Mutating a nanobody against peptidoglycan lytic exotransglycosylase

The target is peptidoglycan lytic exotransglycosylase from Enterobacterales: MKFSLSQWSRLGMLCAMLVLAGCAGKKQRVSYDPHAYDEAIEDAADEYDIDARLITAMIKVESGFNPSAVSQSNAIGLMQLKADTAGCDAYRYKGKRGCPDEDDLLDPDTNIDLGAAYLAVLQKQQLKGIDDPVTLRYATIIAYVNGTGALLRTFSSNRQQAISIINTLSPDAFNWHVRKYHPAPQAPRHLMKVETAYEQL

The starting nanobody, numbered sequentially rather than by an antibody scheme, is: QVQLQESGGGLVQAGGSLRLSCKASGITVRTALVTWYRQAPGKERELVALISEQDKTATVDSVKGRFTISRDNVQNTVYLEMNNLKPEDTAVYYCNAAVLKLDKSYWGQGTQVTVSS

The predicted pose of the binder on its target:
Amino acid sequence: MKFSLSQWSRLGMLCAMLVLAGCAGKKQRVSYDPHAYDEAIEDAADEYDIDARLITAMIKVESGFNPSAVSQSNAIGLMQLKADTAGCDAYRYKGKRGCPDEDDLLDPDTNIDLGAAYLAVLQKQQLKGIDDPVTLRYATIIAYVNGTGALLRTFSSNRQQAISIINTLSPDAFNWHVRKYHPAPQAPRHLMKVETAYEQL
Amino acid sequence: QVQLQESGGGLVQAGGSLRLSCKASGITVRTALVTWYRQAPGKERELVALISEQDKTATVDSVKGRFTISRDNVQNTVYLEMNNLKPEDTAVYYCNAAVLKLDKSYWGQGTQVTVSS
Repeated sequence: MKFSLSQWSRLGMLCAMLVLAGCAGKKQRVSYDPHAYDEAIEDAADEYDIDARLITAMIKVESGFNPSAVSQSNAIGLMQLKADTAGCDAYRYKGKRGCPDEDDLLDPDTNIDLGAAYLAVLQKQQLKGIDDPVTLRYATIIAYVNGTGALLRTFSSNRQQAISIINTLSPDAFNWHVRKYHPAPQAPRHLMKVETAYEQL
Repeated sequence: QVQLQESGGGLVQAGGSLRLSCKASGITVRTALVTWYRQAPGKERELVALISEQDKTATVDSVKGRFTISRDNVQNTVYLEMNNLKPEDTAVYYCNAAVLKLDKSYWGQGTQVTVSS
């Protein structure tokens, strides 16, 4: 007989009737295993020299470990990537032409690989020169959700000048600045959520 | 009642020097993030120099090597030393002090700097 979703997967949805499982609709809640992707995360972290703990924290906040998550703005999968922006940047960073297909981003291993590659674009190219590793992590999180340009323009219209100013600030002062001056109020809220997850891991 | 008072502006020939002061009352500059901005007629206000609550400084490229920002905690004042002034430095100069613990920032009223050729 079919199992049901137990406190977790064993009692998933069922479906019993048949009918029912395929017809159950999207209201079924599923608890996703936060450790299901540990190997993919470590492999991507090693490949791109990106903090695995940051990747894990991002996945938790972006999708709750749901590999099928799709937002209204078409951010897809575990790390909520957009195929035609972050996906293209990740492809270019990997030496590939074009952009990923949206269906590719539903694959957990592909999503994590491209998400980590995009984090490397942010940290090693777009935000290159930020000296304090905590500030770099904060800036990376802000840039991930709202772009590097919007972040840097709160400091200066010139990217190198913006980086120089950022390096005068403590991480706390950087966080305060972003809360006060970033044009998108969700950006500092997102930073708080990711940092909370990061510290709990 | 926090007040920032800028002074030290004026008319100077190109190549000359000025020292701007931003004197604070109601807050201490010791742990403030203090930024000098300038605004020329018809242009956007732009950052010129900053001294952080950790005493680290930055200046924008157009004034690097010519302008120096410093803090005097005894006089509760932040200075902008401006050397080798150019006509494009002509602007109203404003100081801003951000006090992280108060979650607030404050503006001075500005001081005019005019550099003649």

Every structure and outcome here reflects a computed view of the interface, not a laboratory measurement.

1. How does the A98→I variant compare with the starting design, our first template, in predicted affinity? It falls short. In the binder's CDR3 loop, A98 rests against the target's W176. Isoleucine keeps that contact, but elsewhere the binder's Q54 stops packing against target S170. The larger, branched side chain may nudge the binder out of its best fit. The template stays as it is.

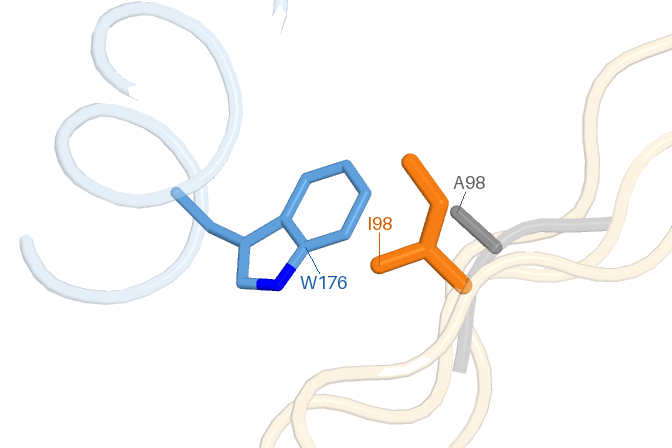
A98→I beside target W176, with the old side chain in gray, the new one in orange and the target in blue. Only one of the repeated predictions is pictured each time, with dashes for its possible hydrogen bonds; the description keeps to bonds found in a majority of the models.

2. Is V34→T/D103→E predicted to compromise binding? Yes, it is. Binder position 34, in CDR1, has no stable contact with the target either way. In CDR3, D103 hydrogen-bonds to target W176 and forms salt bridges with R179 and K180, whereas glutamate keeps only the bridge to R179. The charge is unchanged, so the extra length is a plausible cause, though V34→T could contribute. Neither mutation is kept.

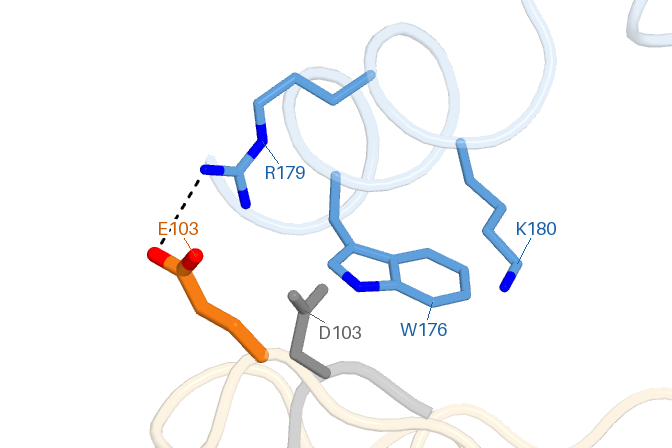
D103→E with target W176, R179 and K180.

3. Would the nanobody be expected to bind better or worse after E53→F/K56→N? Far worse. In the template's CDR2 loop, E53 hydrogen-bonds to target S170 and K56 lies against target T168. The variant cannot be placed reliably on the target, so its contacts are unknown. Phenylalanine's ring cannot supply that hydrogen bond, and asparagine has less reach than lysine; either could matter.

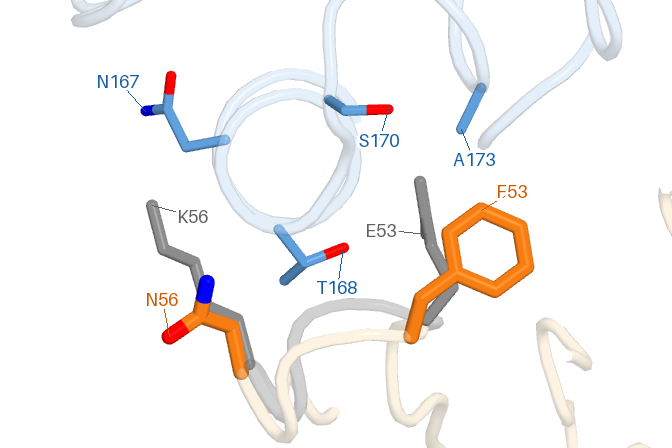
E53→F/K56→N laid onto the template's pose, near target N167, T168, S170 and A173.

4. Where does E53→Y/T57→S stand against the template in predicted affinity? Far below it. The binder again gives up the glutamate that bonds to target S170, while its CDR2 neighbor T57 only grazes target T168. No dependable binding arrangement emerges. Together with the previous trial, this suggests that an aromatic ring suits position 53 poorly, although neither trial tests that alone.

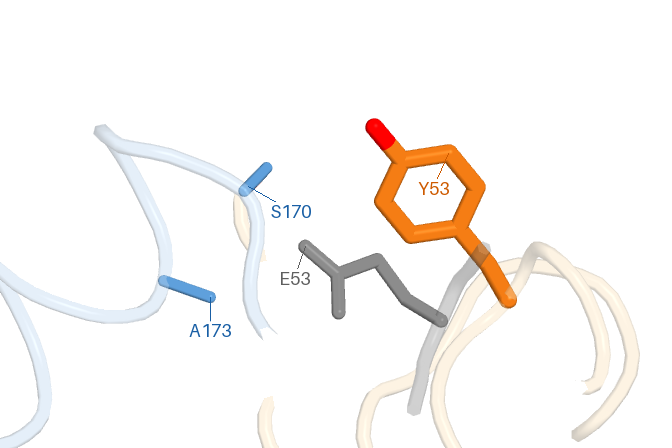
E53→Y beside target S170 and A173.

5. Does D103→Q/K104→N weaken the modelled binding? Yes, it does. Neutral glutamine at binder position 103 hydrogen-bonds to target R179, but the salt bridges to R179 and K180 and the bond to W176 are gone. Position 104 only brushes W176 before and after. A new hydrogen bond from the binder's framework D61 to target Q161 apparently cannot compensate. This basic patch seems to prefer aspartate, and D103 stays.

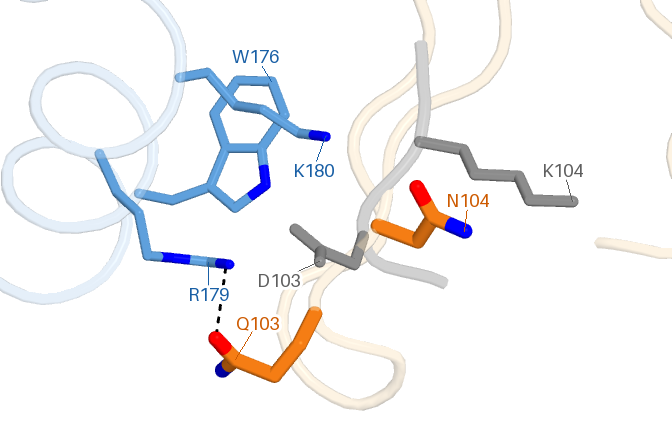
D103→Q/K104→N with target W176, R179 and K180.

6. Should we expect better or worse binding after L33→W? Better. In CDR1, the binder's L33 touches target L169. Tryptophan keeps that contact and also reaches target W176 and H177, while the binder's Q54 gains a hydrogen bond to the L169 backbone. The broad indole ring probably covers surface that leucine is too small to span. This variant becomes the template.

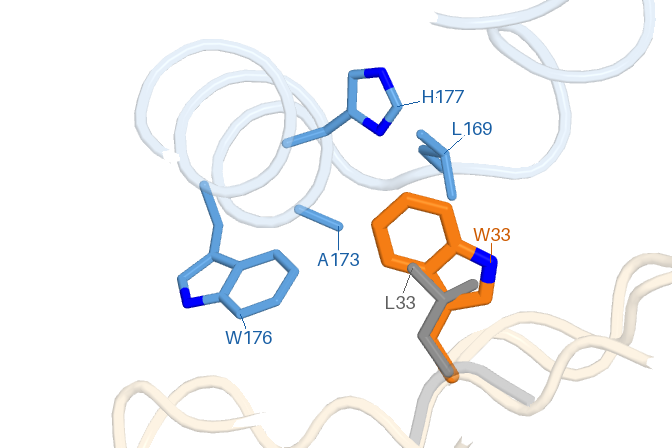
L33→W among target L169, A173, W176 and H177.

7. How does L50→Y/E53→L compare with this template in computed affinity? It falls far short. The binder's L50, in CDR2, normally sits against target I165 and T168, and E53 bonds to target S170. The variant's placement is too uncertain to read contacts from. Tyrosine may crowd the first site, and leucine's side chain offers no hydrogen bond at the second, but the effects cannot be separated.

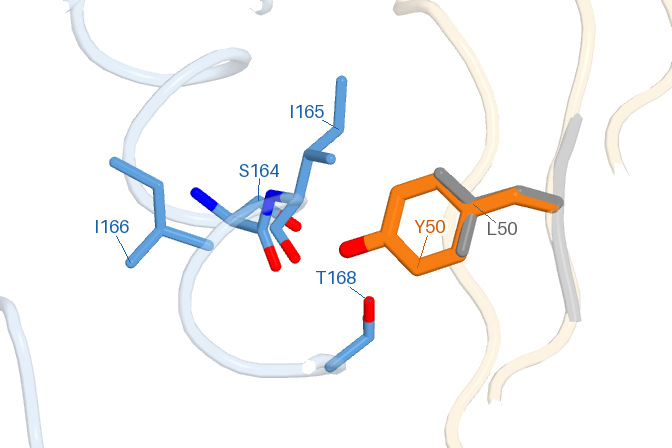
L50→Y laid onto the template's pose, near target S164, I165, I166 and T168.

8. Is S52→Y/L100→V expected to compromise binding? Yes, severely. In the template, S52 of CDR2 nestles against target T168 and hydrogen-bonds to its backbone, while L100 of CDR3 covers target D172, A173 and W176. The prediction finds no trustworthy pose for the variant. A tyrosine may well not fit where a serine approaches so closely, though shortening residue 100 could also cost something.

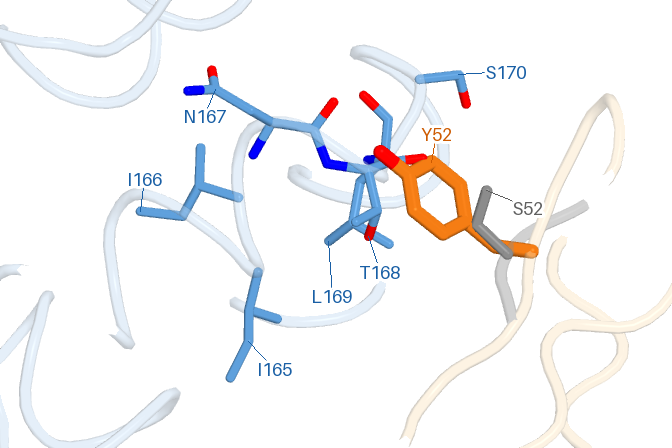
S52→Y laid onto the template's pose, along target residues I165 to S170.

9. Would S52→D make predicted binding better or worse? Much worse. Aspartate is far smaller than tyrosine, yet the binder again lacks a reliable pose. Serine's hydroxyl can donate a hydrogen bond, which a charged carboxylate cannot. One reasonable inference is that the mutation removes the bond to the target's T168 backbone and pushes a charge into a tight space.

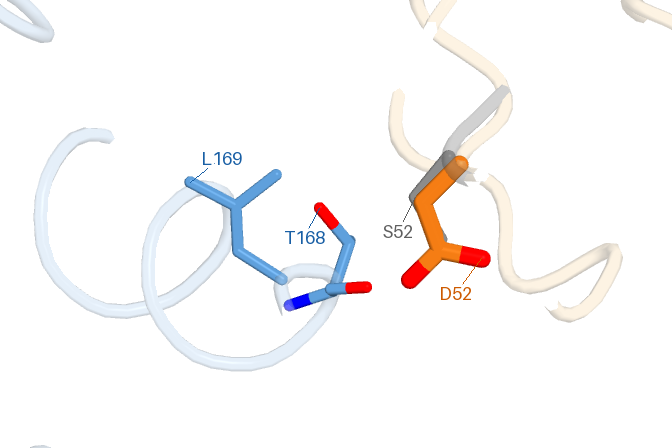
S52→D laid onto the template's pose, beside target T168 and L169.

10. How does E53→D/K104→S measure up to the template in predicted affinity? It outperforms it. The binder's D53 still hydrogen-bonds to target S170 and now engages its backbone too, while S104, like the lysine, hardly meets target W176. Elsewhere, binder Q54 gains packing against target L169, and framework L47 loses its contact with target I165. The shorter acid may let CDR2 sit closer, but neither mutation is tested alone. Both enter the template.

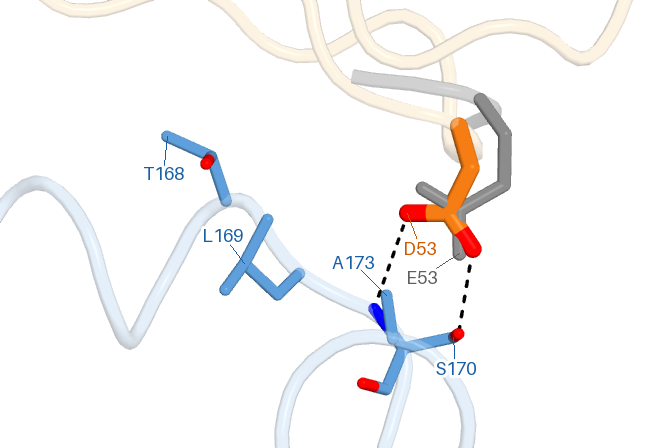
E53→D with target T168, L169, S170 and A173.

11. Does Q54→W harm the computed binding? Yes, greatly. In the template, the binder's Q54 hydrogen-bonds to the backbone of target T168 and L169 and lies against L169 and S170. Tryptophan holds no consistent contact, and the whole binder moves to a different pose. Glutamine's slim, flexible amide seems to match this stretch of backbone in a way that a rigid ring cannot.

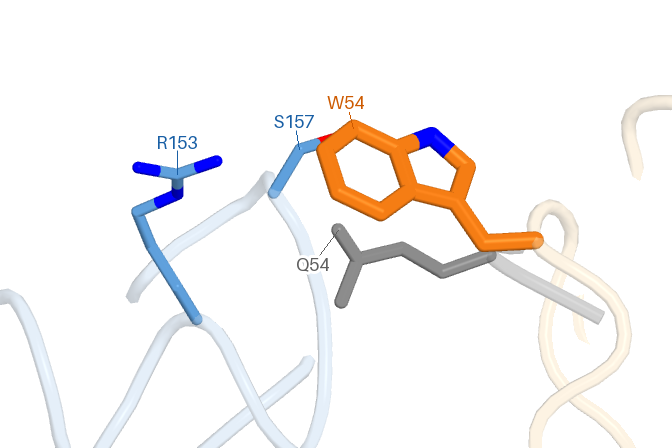
Q54→W with the old binder laid onto the new pose, showing target R153 and S157.

12. Is binding predicted to be better or worse with L100→Y? Worse. Tyrosine meets the same target residues as leucine: D172, A173 and W176. However, the binder's Q54 loses its hydrogen bond to the target's T168 backbone, and binder D103 loses a backbone hydrogen bond to target K180. Making room for the ring may disturb both loops, so it pays to look beyond the mutated residue.

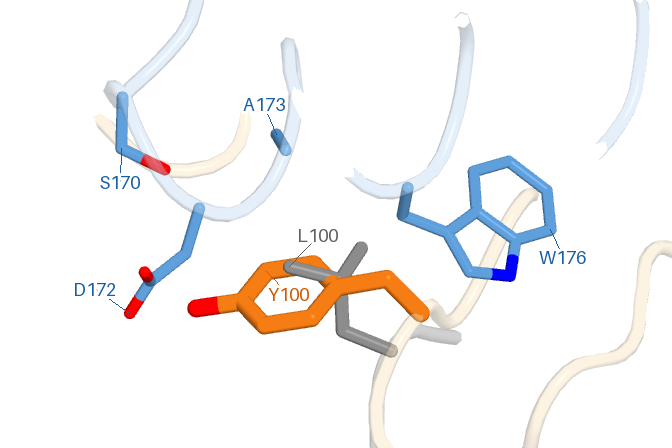
L100→Y with target S170, D172, A173 and W176.

13. How does the S52→N variant compare with the template in expected affinity? It lands far behind. With serine's hydroxyl no longer available to the target's T168 backbone, the binder has no convincing placement. Asparagine is neutral and can donate hydrogen bonds, so charge alone cannot explain the results at position 52. Small size and precise geometry look like the more general requirements.

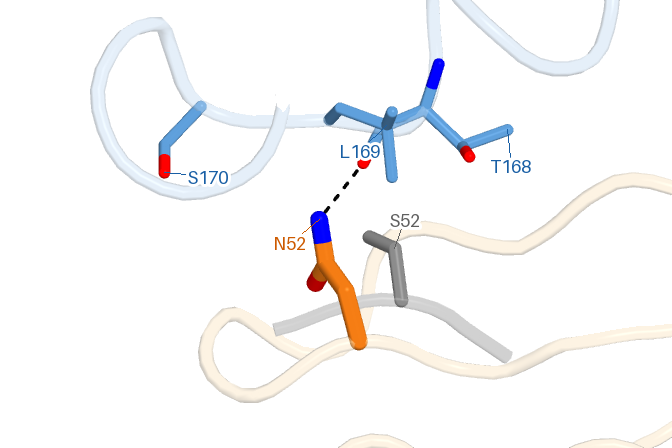
S52→N beside target T168, L169 and S170.

14. Is S52→V/D53→E predicted to impair binding? Yes, sharply. The binder's S52 and D53 bond to target T168 and S170 respectively, and without them the pose is unresolved. Glutamate at 53 is compatible with a defined interface in earlier templates, so suspicion falls mainly on valine, which is branched and has no hydroxyl. That remains an inference, because the two change together.

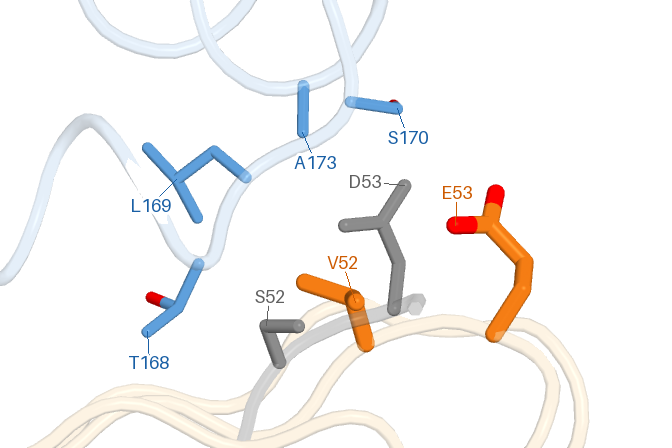
S52→V/D53→E with target T168, L169, S170 and A173.

15. Would the modelled binding be better or worse after A58→L/L100→I? Better. The binder's A58, in CDR2, only skims target Q161, S164 and T168, whereas leucine settles against S164, I165 and T168. In CDR3, isoleucine keeps the contacts with target A173 and W176 but lets go of D172. Filling the space at 58 with a nonpolar side chain is an appealing explanation, though the gain belongs to the pair. Both mutations join the template.

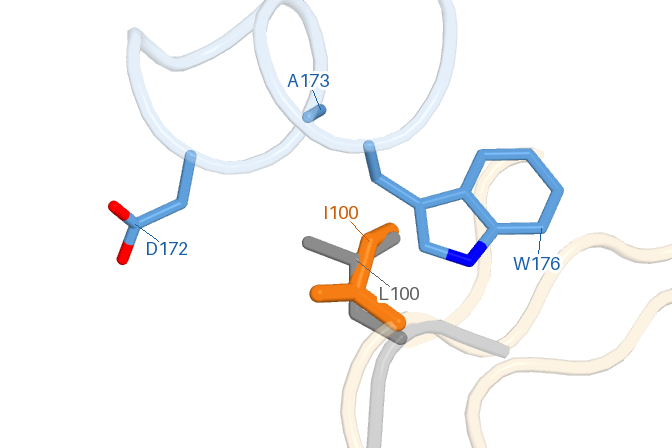
L100→I beside target D172, A173 and W176.

16. Where does D53→Y/L58→N stand relative to the template in computed affinity? Far beneath it. The binder gives up the aspartate that bonds to target S170 and the leucine that covers target S164, I165 and T168, and no clear pose remains. A ring at 53 again accompanies a large drop, while polar asparagine is probably a poorer partner than leucine for I165.

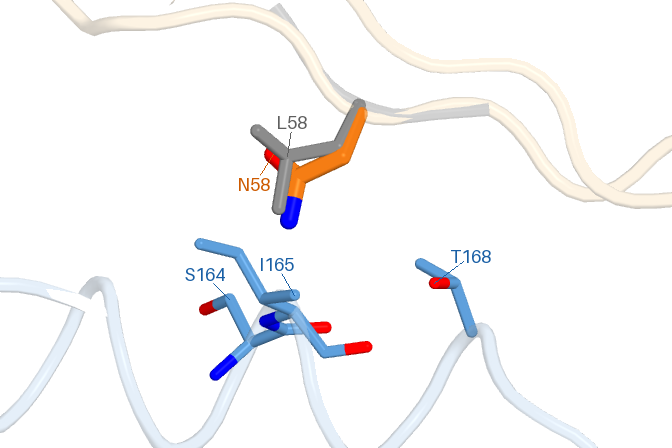
L58→N laid onto the template's pose, near target S164, I165 and T168.

17. Does L50→F/K56→R compromise predicted binding? Yes, by a wide margin. Locally, little seems amiss: binder F50 still meets target I165 and T168, and R56 keeps lysine's contact with T168 while adding a hydrogen bond to the target's N167 backbone. Yet binder Q54 loses its bonds to the T168 and L169 backbone, along with its packing against L169. The added bulk may lever this part of CDR2 away. The template is unchanged.

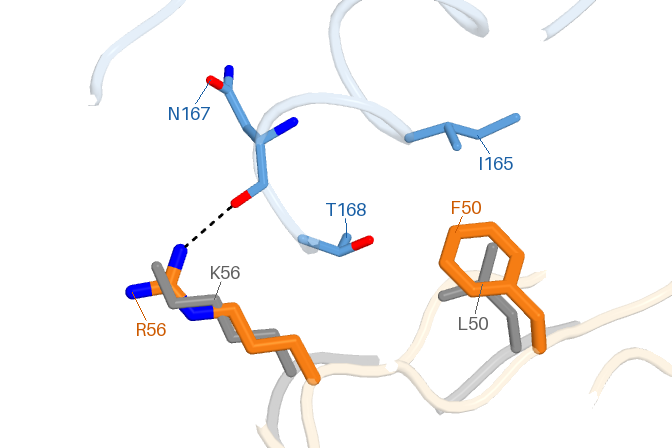
L50→F/K56→R with target I165, N167 and T168.

18. Should L50→E/S52→N give better or worse binding in the prediction? Far worse. The template's L50 touches target I165 and T168, and S52 bonds to the T168 backbone; the variant cannot be positioned with any certainty. S52→N alone causes a large drop in trial 13, so it could account for this one. A charge beside nonpolar I165 is probably unhelpful too, but this pair cannot show that.

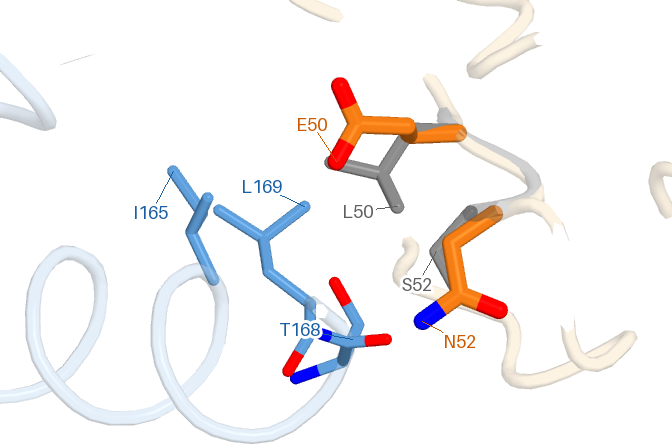
L50→E/S52→N laid onto the template's pose, near target I165, T168 and L169.

The best design overall is the template from trial 15, which carries L33→W/E53→D/A58→L/L100→I/K104→S. Its interface is modelled with confidence, and it is predicted to bind far better than the starting nanobody.

Its sequence is: QVQLQESGGGLVQAGGSLRLSCKASGITVRTAWVTWYRQAPGKERELVALISDQDKTLTVDSVKGRFTISRDNVQNTVYLEMNNLKPEDTAVYYCNAAVIKLDSSYWGQGTQVTVSS

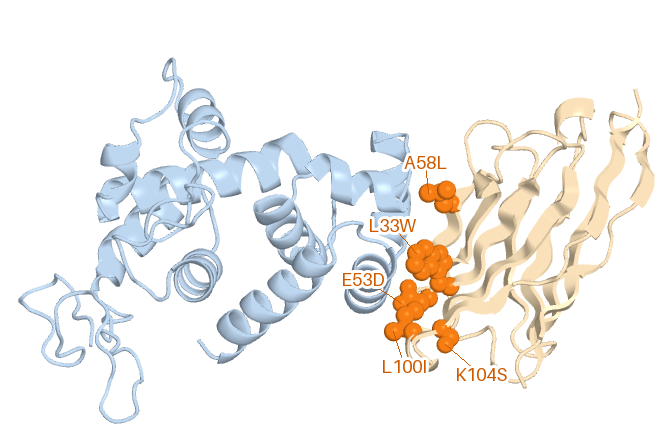
The whole final complex, with the target in pale blue, the binder in pale orange and the side chains that differ from the start as orange spheres.

What does this target want from a binder? Along its T168 to S170 stretch, the predictions favor compact polar side chains in CDR2: serine at 52, aspartate at 53 and glutamine at 54, all hydrogen-bonding to the target's backbone. Every variant that replaces S52 or Q54, or puts an aromatic residue or leucine at 53, fares far worse. At the target's R179 and K180, they favor a short acid, the binder's D103, over the variants carrying glutamate or glutamine.

Around these polar anchors, the predictions favor nonpolar side chains sized to the space. Tryptophan at binder position 33 spans target L169, W176 and H177, leucines at 50 and 58 cover target I165 and T168, and alanine at 98 and isoleucine at 100 meet target W176. They disfavor extra bulk at 98 and a tyrosine at 100, and probably rings at 50, though those appear only in paired mutations. Above all, they argue against a larger side chain that keeps its own contacts while loosening Q54's hold on the target.